The target is a DUF3144 domain-containing protein from Thioalkalivibrio.

Target sequence: MSAQDNAPSISELSTRFIELANQIKDEGVDVKRVSSALMQASAIYATYAAAGNQGYLQESGVKRVADVYLNGLREIQKVKKASAEQEGLKARESTAPTPVDGGGESGDR

Starting minibinder sequence: QPLRLTPRLVRELERIFDSVALAQARIAAGEEDESPEEIDALLERRLARFIERYARSPADRAALERLVARIRRKFYNVDLI

Predicted structure:
């Protein structure tokens, strides 16, 4: 068994950052402010990871980091669109409405 | 025989996704020449092979496809807000 099998996965690490962001939001910080702060933190840490001890990127390195982020953002939209389409299909197949809190109809998600 | 979705099977699938995330990190660091899109295509091929390896029936395939969809959502943290 390799040391790689015992390291936290990227998903596990990402969860820790999101939980901290949610905590800051729950303390009263506007979500757009939290999002901006995360983007800044990500940018500086990506620079550190790529540039090593010197701490800056040439323009090609900036573009490389941006391309990886853009790809990940696009993949997230595909996953979220697929979930929305699946929920629409399930709602269409319902045979009876279910009352929802506050007087709504079925499909309250 | 119905396919059991054991923790070992789930961990194997999670490792497939994690290896893609690590490859994307190496691209960002300038350590790999592949594009992010090429790595995503590799992911989809590895997921297809994973399903082929374990699916012995259409019901197995459906269960594995649902598992893949669930783990993909977890991998991207889309439900954490």
């Amino acid at each position: 068994m390799s040391a790689q099998d015992n390291a936290p996965s990227i998903s596990e690490l990402s969860t820790r950052f999101i939980e901290l962001a949610n905590q800051i939001k729950d303390e009263g910080v506007d979500v757009k402010r939290v999002s901006s702060a995360l983007m800044q933190a990500s940018a500086i840490y990506a620079t550190y990871a790529a540039a090593g001890n010197q701490g800056y990127l040439q323009e090609s390195g900036v573009k490389r980091v941006a391309d990886v982020y853009l790809n990940g953002l696009r993949e997230i939209q595909k996953v979220k669109k697929a979930s929305a389409e699946q929920e629409g299909l399930k709602a269409r197949e319902s045979t009876a409405p279910t009352p929802v809190d506050g007087g709504g109809e079925s499909g309250d998600r | 025989q119905p396919l059991r979705l054991t923790p070992r099977l789930v961990r194997e699938l999670e490792r497939i996704f994690d290896s893609v995330a690590l490859a994307q990190a190496r691209i960002a660091a300038g350590e790999e020449d592949e594009s992010p899109e090429e790595i995503d295509a590799l992911l989809e091929r590895r997921l297809a092979r994973f399903i082929e390896r374990y699916a012995r029936s259409p019901a197995d395939r459906a269960a594995l496809e649902r598992l893949v969809a669930r783990i993909r959502r977890k991998f991207y943290n889309v439900d954490l807000i």

All structures and changes in binding described here come from computation, not measurement.

## Step 1: D18E+Y76R

In the starting binder, D18 on helix 1 rests against target S9 and hydrogen-bonds to the backbone of target I10, while Y76 on helix 3 lies against target E75, I76 and V79. Introducing D18E+Y76R sharply lowers the predicted affinity. No reliable binding pose emerges, and the starting design remains the running best. Y76R is the likelier cause, since it puts a charge where an aromatic ring covers a partly hydrophobic surface.

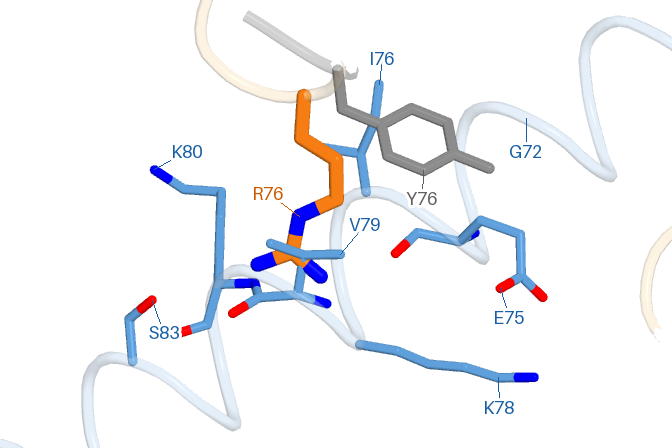
Y76R overlaid on the earlier pose, with the old side chain in gray, the new one in orange and target residues, including E75, I76 and V79, in blue. The close-ups each come from a single predicted structure, whose polar contacts are dashed; only those that persist from model to model count as bonds in the text.

## Step 2: A28S+R72Y

Binder A28 on helix 1 sits against target V65 and V68, and R72 on helix 3 contacts target V79. Variant A28S+R72Y has far lower predicted affinity than the running best and is discarded. It cannot be placed on the target with confidence. A hydroxyl may be poorly suited to the valines, or a rigid ring may fit worse than the flexible arginine.

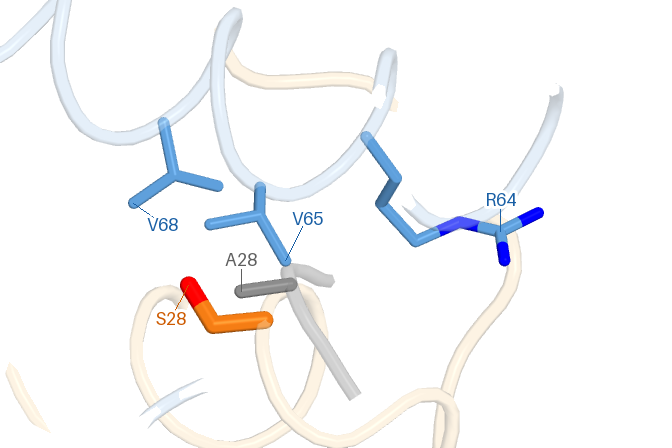
A28S beside target R64, V65 and V68.

## Step 3: R15T+E37Q+L80A

Binder R15 on helix 1 forms a salt bridge with target D5, E37 on helix 2 grazes target N71, and L80 in the terminal loop contacts target T15 and I18. R15T+E37Q+L80A is predicted to be strongly unfavorable for binding and is dropped. The pose becomes uncertain, plausibly because a charge pair and a hydrophobic contact are removed together.

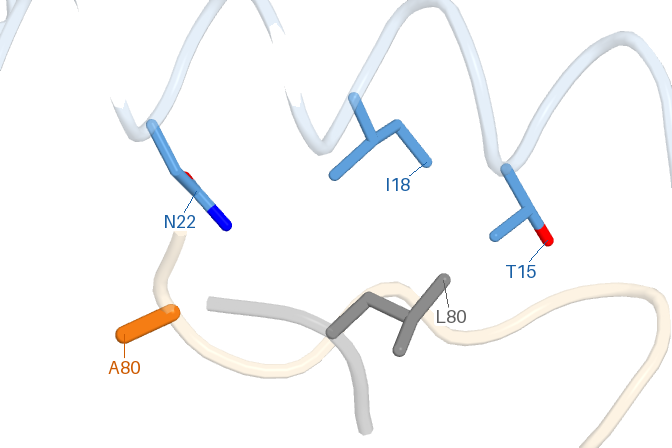
L80A overlaid on the earlier pose, near target T15, I18 and N22.

## Step 4: D40S+A69V

Binder D40 on helix 2 hydrogen-bonds to target N71 but also presses against the like-charged target E75. A69 on helix 3 has no steady target contact. Once D40S+A69V is made, the modelled interaction is strengthened, and this becomes the running best. S40 keeps the hydrogen bond without the charge. Reduced repulsion is a likely explanation, although binder E44 now approaches target E75, and V69, still out of contact, could help indirectly.

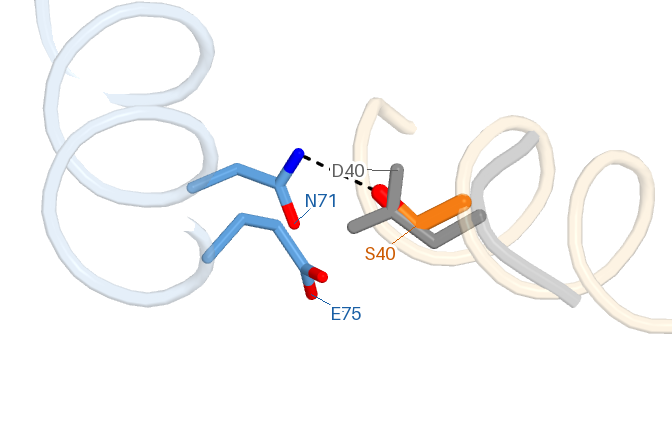
D40S with target N71 and E75.

## Step 5: P36H+F75S

Binder P36 on helix 2 nestles against target D67, V68 and N71, whereas F75 on helix 3 only brushes target S11. Introducing P36H+F75S lowers the predicted affinity, so neither mutation is kept. H36 contacts only target N71, binder S40 loses its hydrogen bond, and S75 remains peripheral. The compact proline probably fits this surface better than histidine.

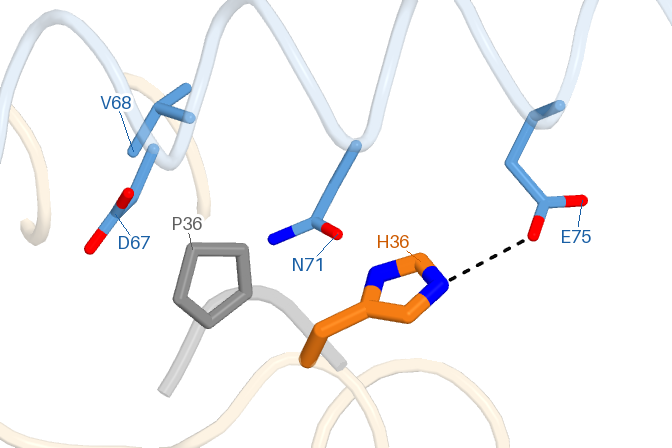
P36H among target D67, V68, N71 and E75.

## Step 6: A29V+F75H+N77G

Binder A29 on helix 1 scarcely reaches target A49 and A50, and F75 brushes target S11. Loop residue N77 hydrogen-bonds to target S14 and T15 and contacts I18. Variant A29V+F75H+N77G has higher predicted affinity than the running best and replaces it. V29 now sits against both alanines, H75 remains marginal, and G77 gives up the hydrogen bonds. The added hydrophobic contact may outweigh that loss, or glycine may relax the loop.

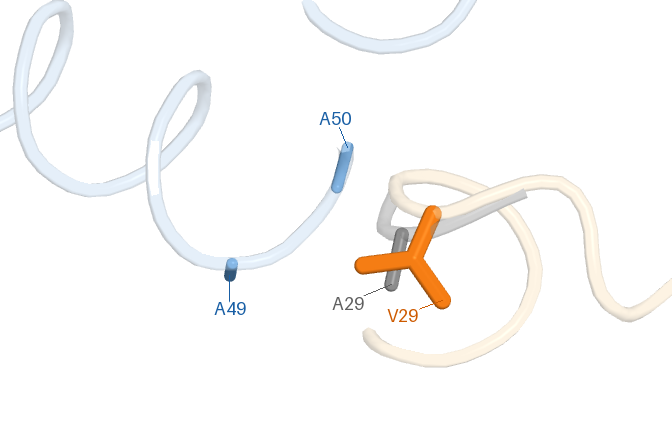
A29V facing target A49 and A50.

## Step 7: P36H+E37R+S40T

On binder helix 2, P36 contacts target D67, V68 and N71, E37 grazes target N71 and R74, and S40 hydrogen-bonds to target N71. P36H+E37R+S40T is predicted to be highly unfavorable and is rejected. No dependable pose remains. P36H again accompanies a loss, and an arginine near target R74 may add repulsion.

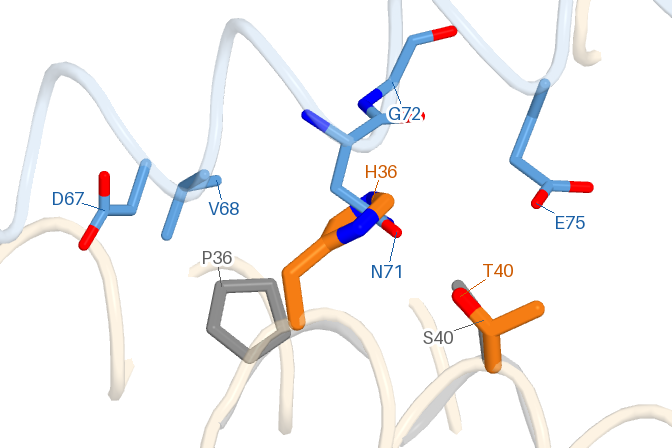
P36H and S40T overlaid on the earlier pose, near target D67, V68, N71 and E75.

## Step 8: E65S+V78L

Binder E65 on helix 3 makes no lasting target contact, and loop residue V78 leans on target V79. Once E65S+V78L is made, the predicted interaction is about the same as in the running best, which is retained. L78 still meets target V79, suggesting that either aliphatic side chain serves. Added contacts from binder H75 and Y76 bring no evident benefit.

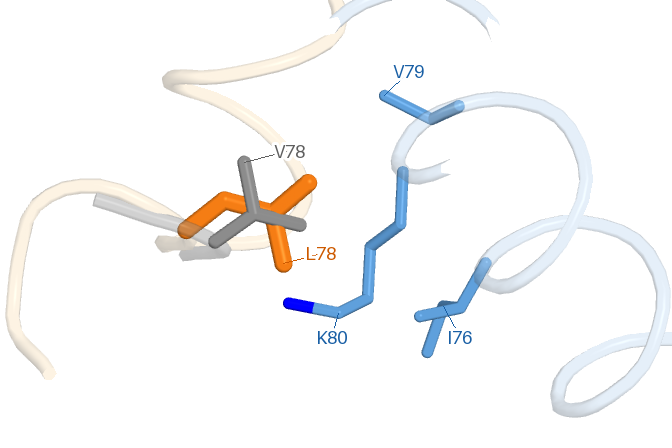
V78L near target I76, V79 and K80.

## Step 9: L22F+G30A

Binder L22 on helix 1 contacts target I10, and loop residue G30 lightly touches target R64. Introducing L22F+G30A leaves the predicted affinity about level, and the pair is not adopted. F22 still contacts target I10, while A30 settles against target R64 and binder I27 loses its backbone hydrogen bond to that arginine. These changes may offset each other.

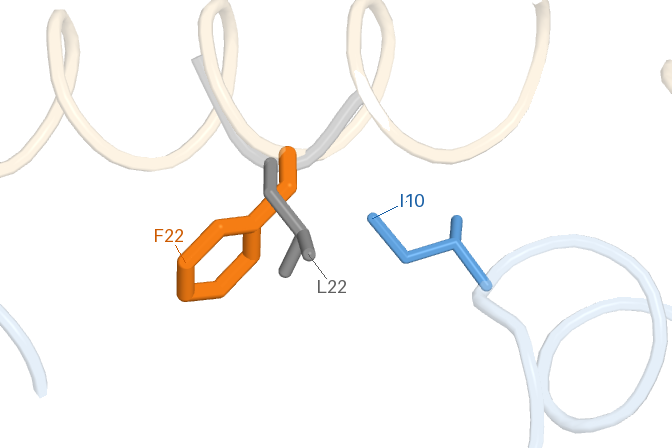
L22F beside target I10.

## Step 10: A21K+Q24E+K74R

On binder helix 1, A21 lies against target I10 and Q24 skims target V68 and N71. K74 on helix 3 makes a backbone hydrogen bond to target S11. Variant A21K+Q24E+K74R has much lower predicted affinity and is set aside. E24 gains a hydrogen bond to target N71, but R74 loses the one to target S11, and K21 brings a charged side chain against hydrophobic target I10. Either of the latter changes could contribute to the decline.

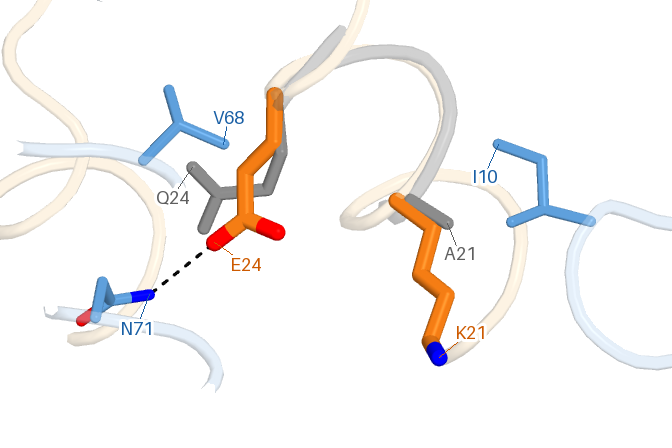
Q24E and A21K with target I10, V68 and N71.

## Step 11: Q24M+A28F

Binder Q24 is in marginal contact with target V68 and N71, and A28, a helical turn away, rests on target V68. Q24M+A28F is predicted to be unfavorable for binding and is not kept. M24 stays marginal, while F28 contacts target A46 and V65 instead of V68. The ring may be too large for the space alanine occupies.

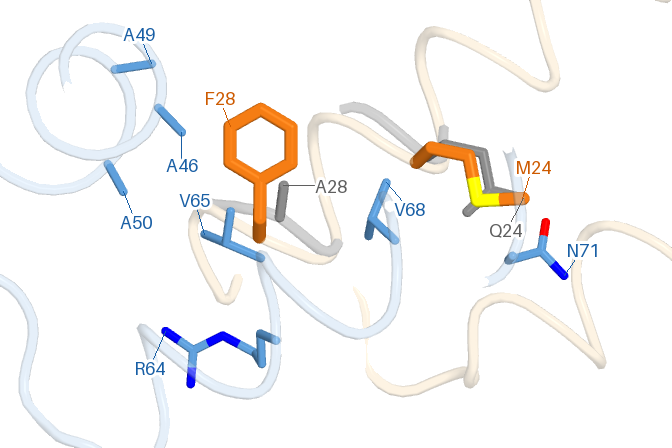
A28F and Q24M near target A46, V65, V68 and N71.

## Step 12: D18E+L22Q

On binder helix 1, D18 contacts target S9 and hydrogen-bonds to the backbone of target I10, a residue that binder L22 also touches. Once D18E+L22Q is made, the computed interaction is strengthened, giving a new running best. E18 keeps the aspartate's contacts, Q22 barely reaches target I10, and binder I27 loses its backbone hydrogen bond to target R64. These contacts do not explain the gain, but the tolerance of D18E here points further to Y76R as the problem in step 1.

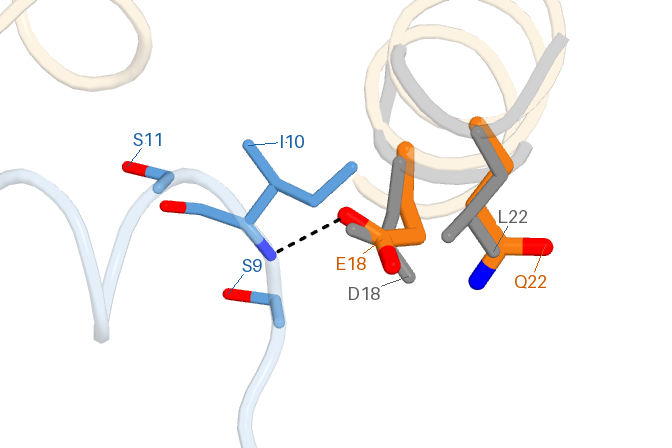
D18E and L22Q alongside target S9, I10 and S11.

## Step 13: Q24Y+E37N

Binder Q24 on helix 1 grazes target V68 and N71, and E37 on helix 2 grazes target N71 and R74. Introducing Q24Y+E37N lowers the predicted affinity, and the running best stands. Y24 lies against target N71 and hydrogen-bonds to it, while N37 hardly touches it. Binder A28 loses contact with target V68, suggesting that the tyrosine displaces helix 1.

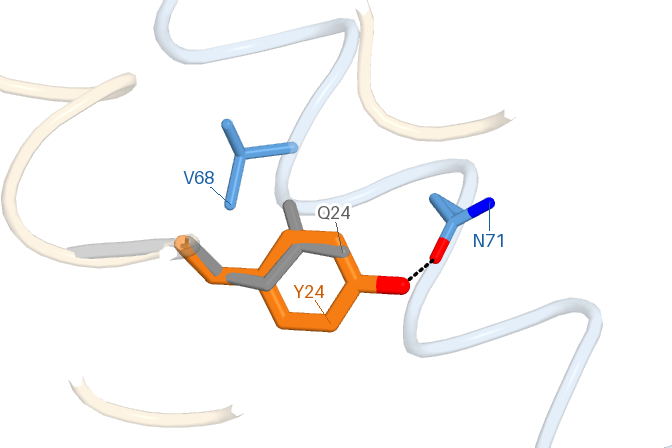
Q24Y next to target V68 and N71.

## Step 14: E32D+V78L+L80N

In the binder's loops, E32 has no steady target contact, V78 touches target V79, and L80 contacts target T15 and I18 while its backbone hydrogen-bonds to target N22. E32D+V78L+L80N is predicted to be unfavorable and is discarded. D32 and L78 behave like their predecessors, but N80 retains only the backbone bond, and binder Y76 parts from target E75. As V78L is tolerated in step 8, losing the hydrophobic side chain at position 80 is the likeliest cause.

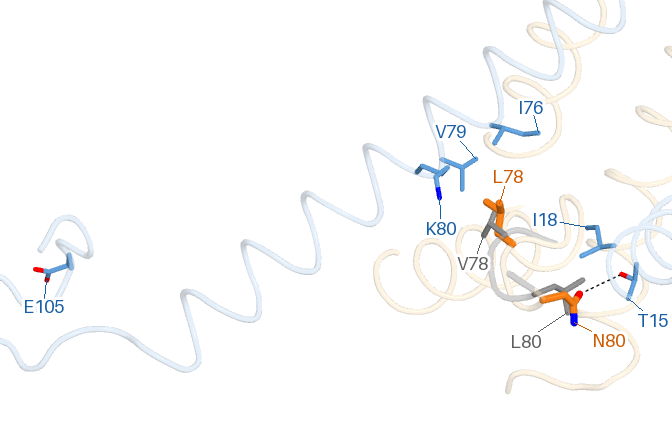
L80N and V78L near target T15, I18 and V79.

## Step 15: Q24Y+I27W+H75E

On binder helix 1, Q24 skims target V68 and N71, and I27 rests on target V68. H75 on helix 3 now makes a backbone hydrogen bond to target S11. Once Q24Y+I27W+H75E is made, the modelled interaction is weakened, and the variant is dropped. Y24 hydrogen-bonds to target N71, W27 adds packing and hydrogen bonds with target R64, and binder E75 keeps the backbone bond. However, binder A28 and Y76 lose target V68 and I76, respectively, so the bulky rings may disturb the existing fit.

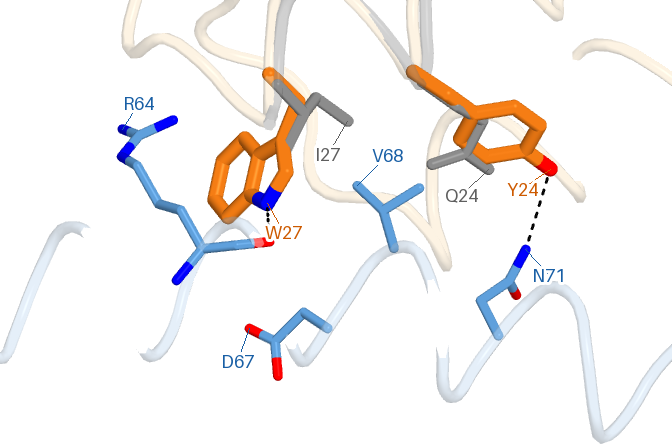
I27W and Q24Y with target R64, D67, V68 and N71.

## Step 16: E18R+E32M+S40R

Binder E18 engages target S9 and the I10 backbone, loop residue E32 has no steady target partner, and S40 hydrogen-bonds to target N71. Introducing E18R+E32M+S40R greatly lowers the predicted affinity, leaving the running best unchanged. No reliable pose is found. Arginine probably cannot replace a carboxylate as a hydrogen-bond acceptor at position 18, and it may be too long for position 40.

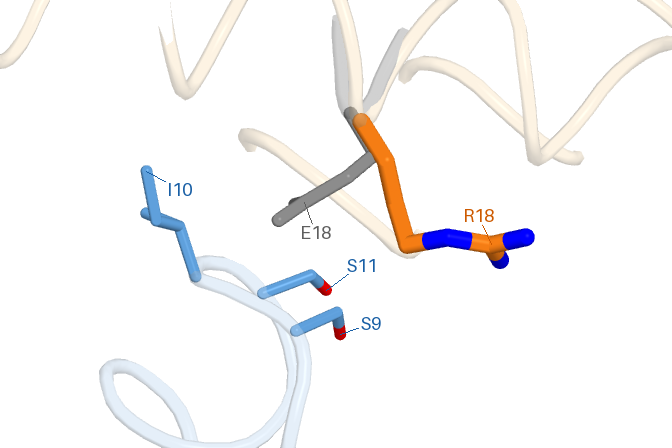
E18R overlaid on the earlier pose, near target S9, I10 and S11.

## The resulting design

The overall best design carries D18E+L22Q+A29V+D40S+A69V+F75H+N77G, from steps 4, 6 and 12. It has a confidently modelled interface and is predicted to bind far better than the starting design.

Final sequence: QPLRLTPRLVRELERIFESVAQAQARIAVGEEDESPEEISALLERRLARFIERYARSPADRAALERLVVRIRRKHYGVDLI

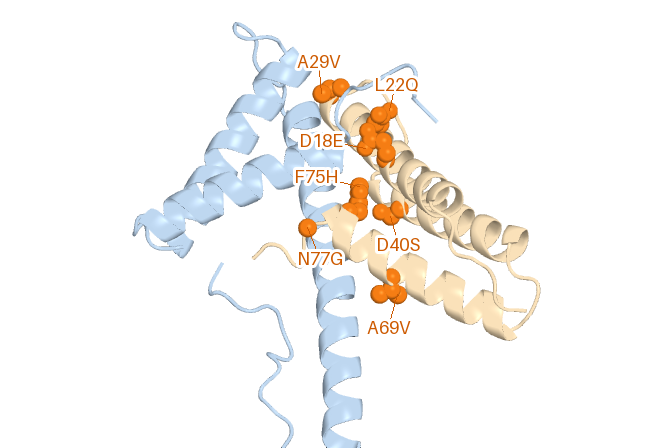
The final complex, with the target in pale blue, the binder in pale orange and the side chains that differ from the start as orange spheres.

Because mutations are always made in groups, preferences at single positions remain inferences. On binder helix 1, the predictions favor an acidic residue at 18 for the target I10 backbone, and modest nonpolar side chains beyond it: A21 against target I10, I27 and A28 against target V68, and V29 against target A49 and A50. On helix 2, they favor proline at 36 and a small, neutral hydrogen-bonding residue at 40, beside target N71 and E75. Toward the binder's C terminus, they favor an aromatic residue at 76 against target E75 and I76, valine or leucine at 78 against target V79, and leucine at 80 against target T15 and I18.

The predictions disfavor variants with positive charge at binder positions 18, 21, 40 or 76, large rings at 24, 27 or 28, or a small or polar residue at 80. They also favor preserving the close hydrophobic fit around target V68 over adding hydrogen bonds at its expense.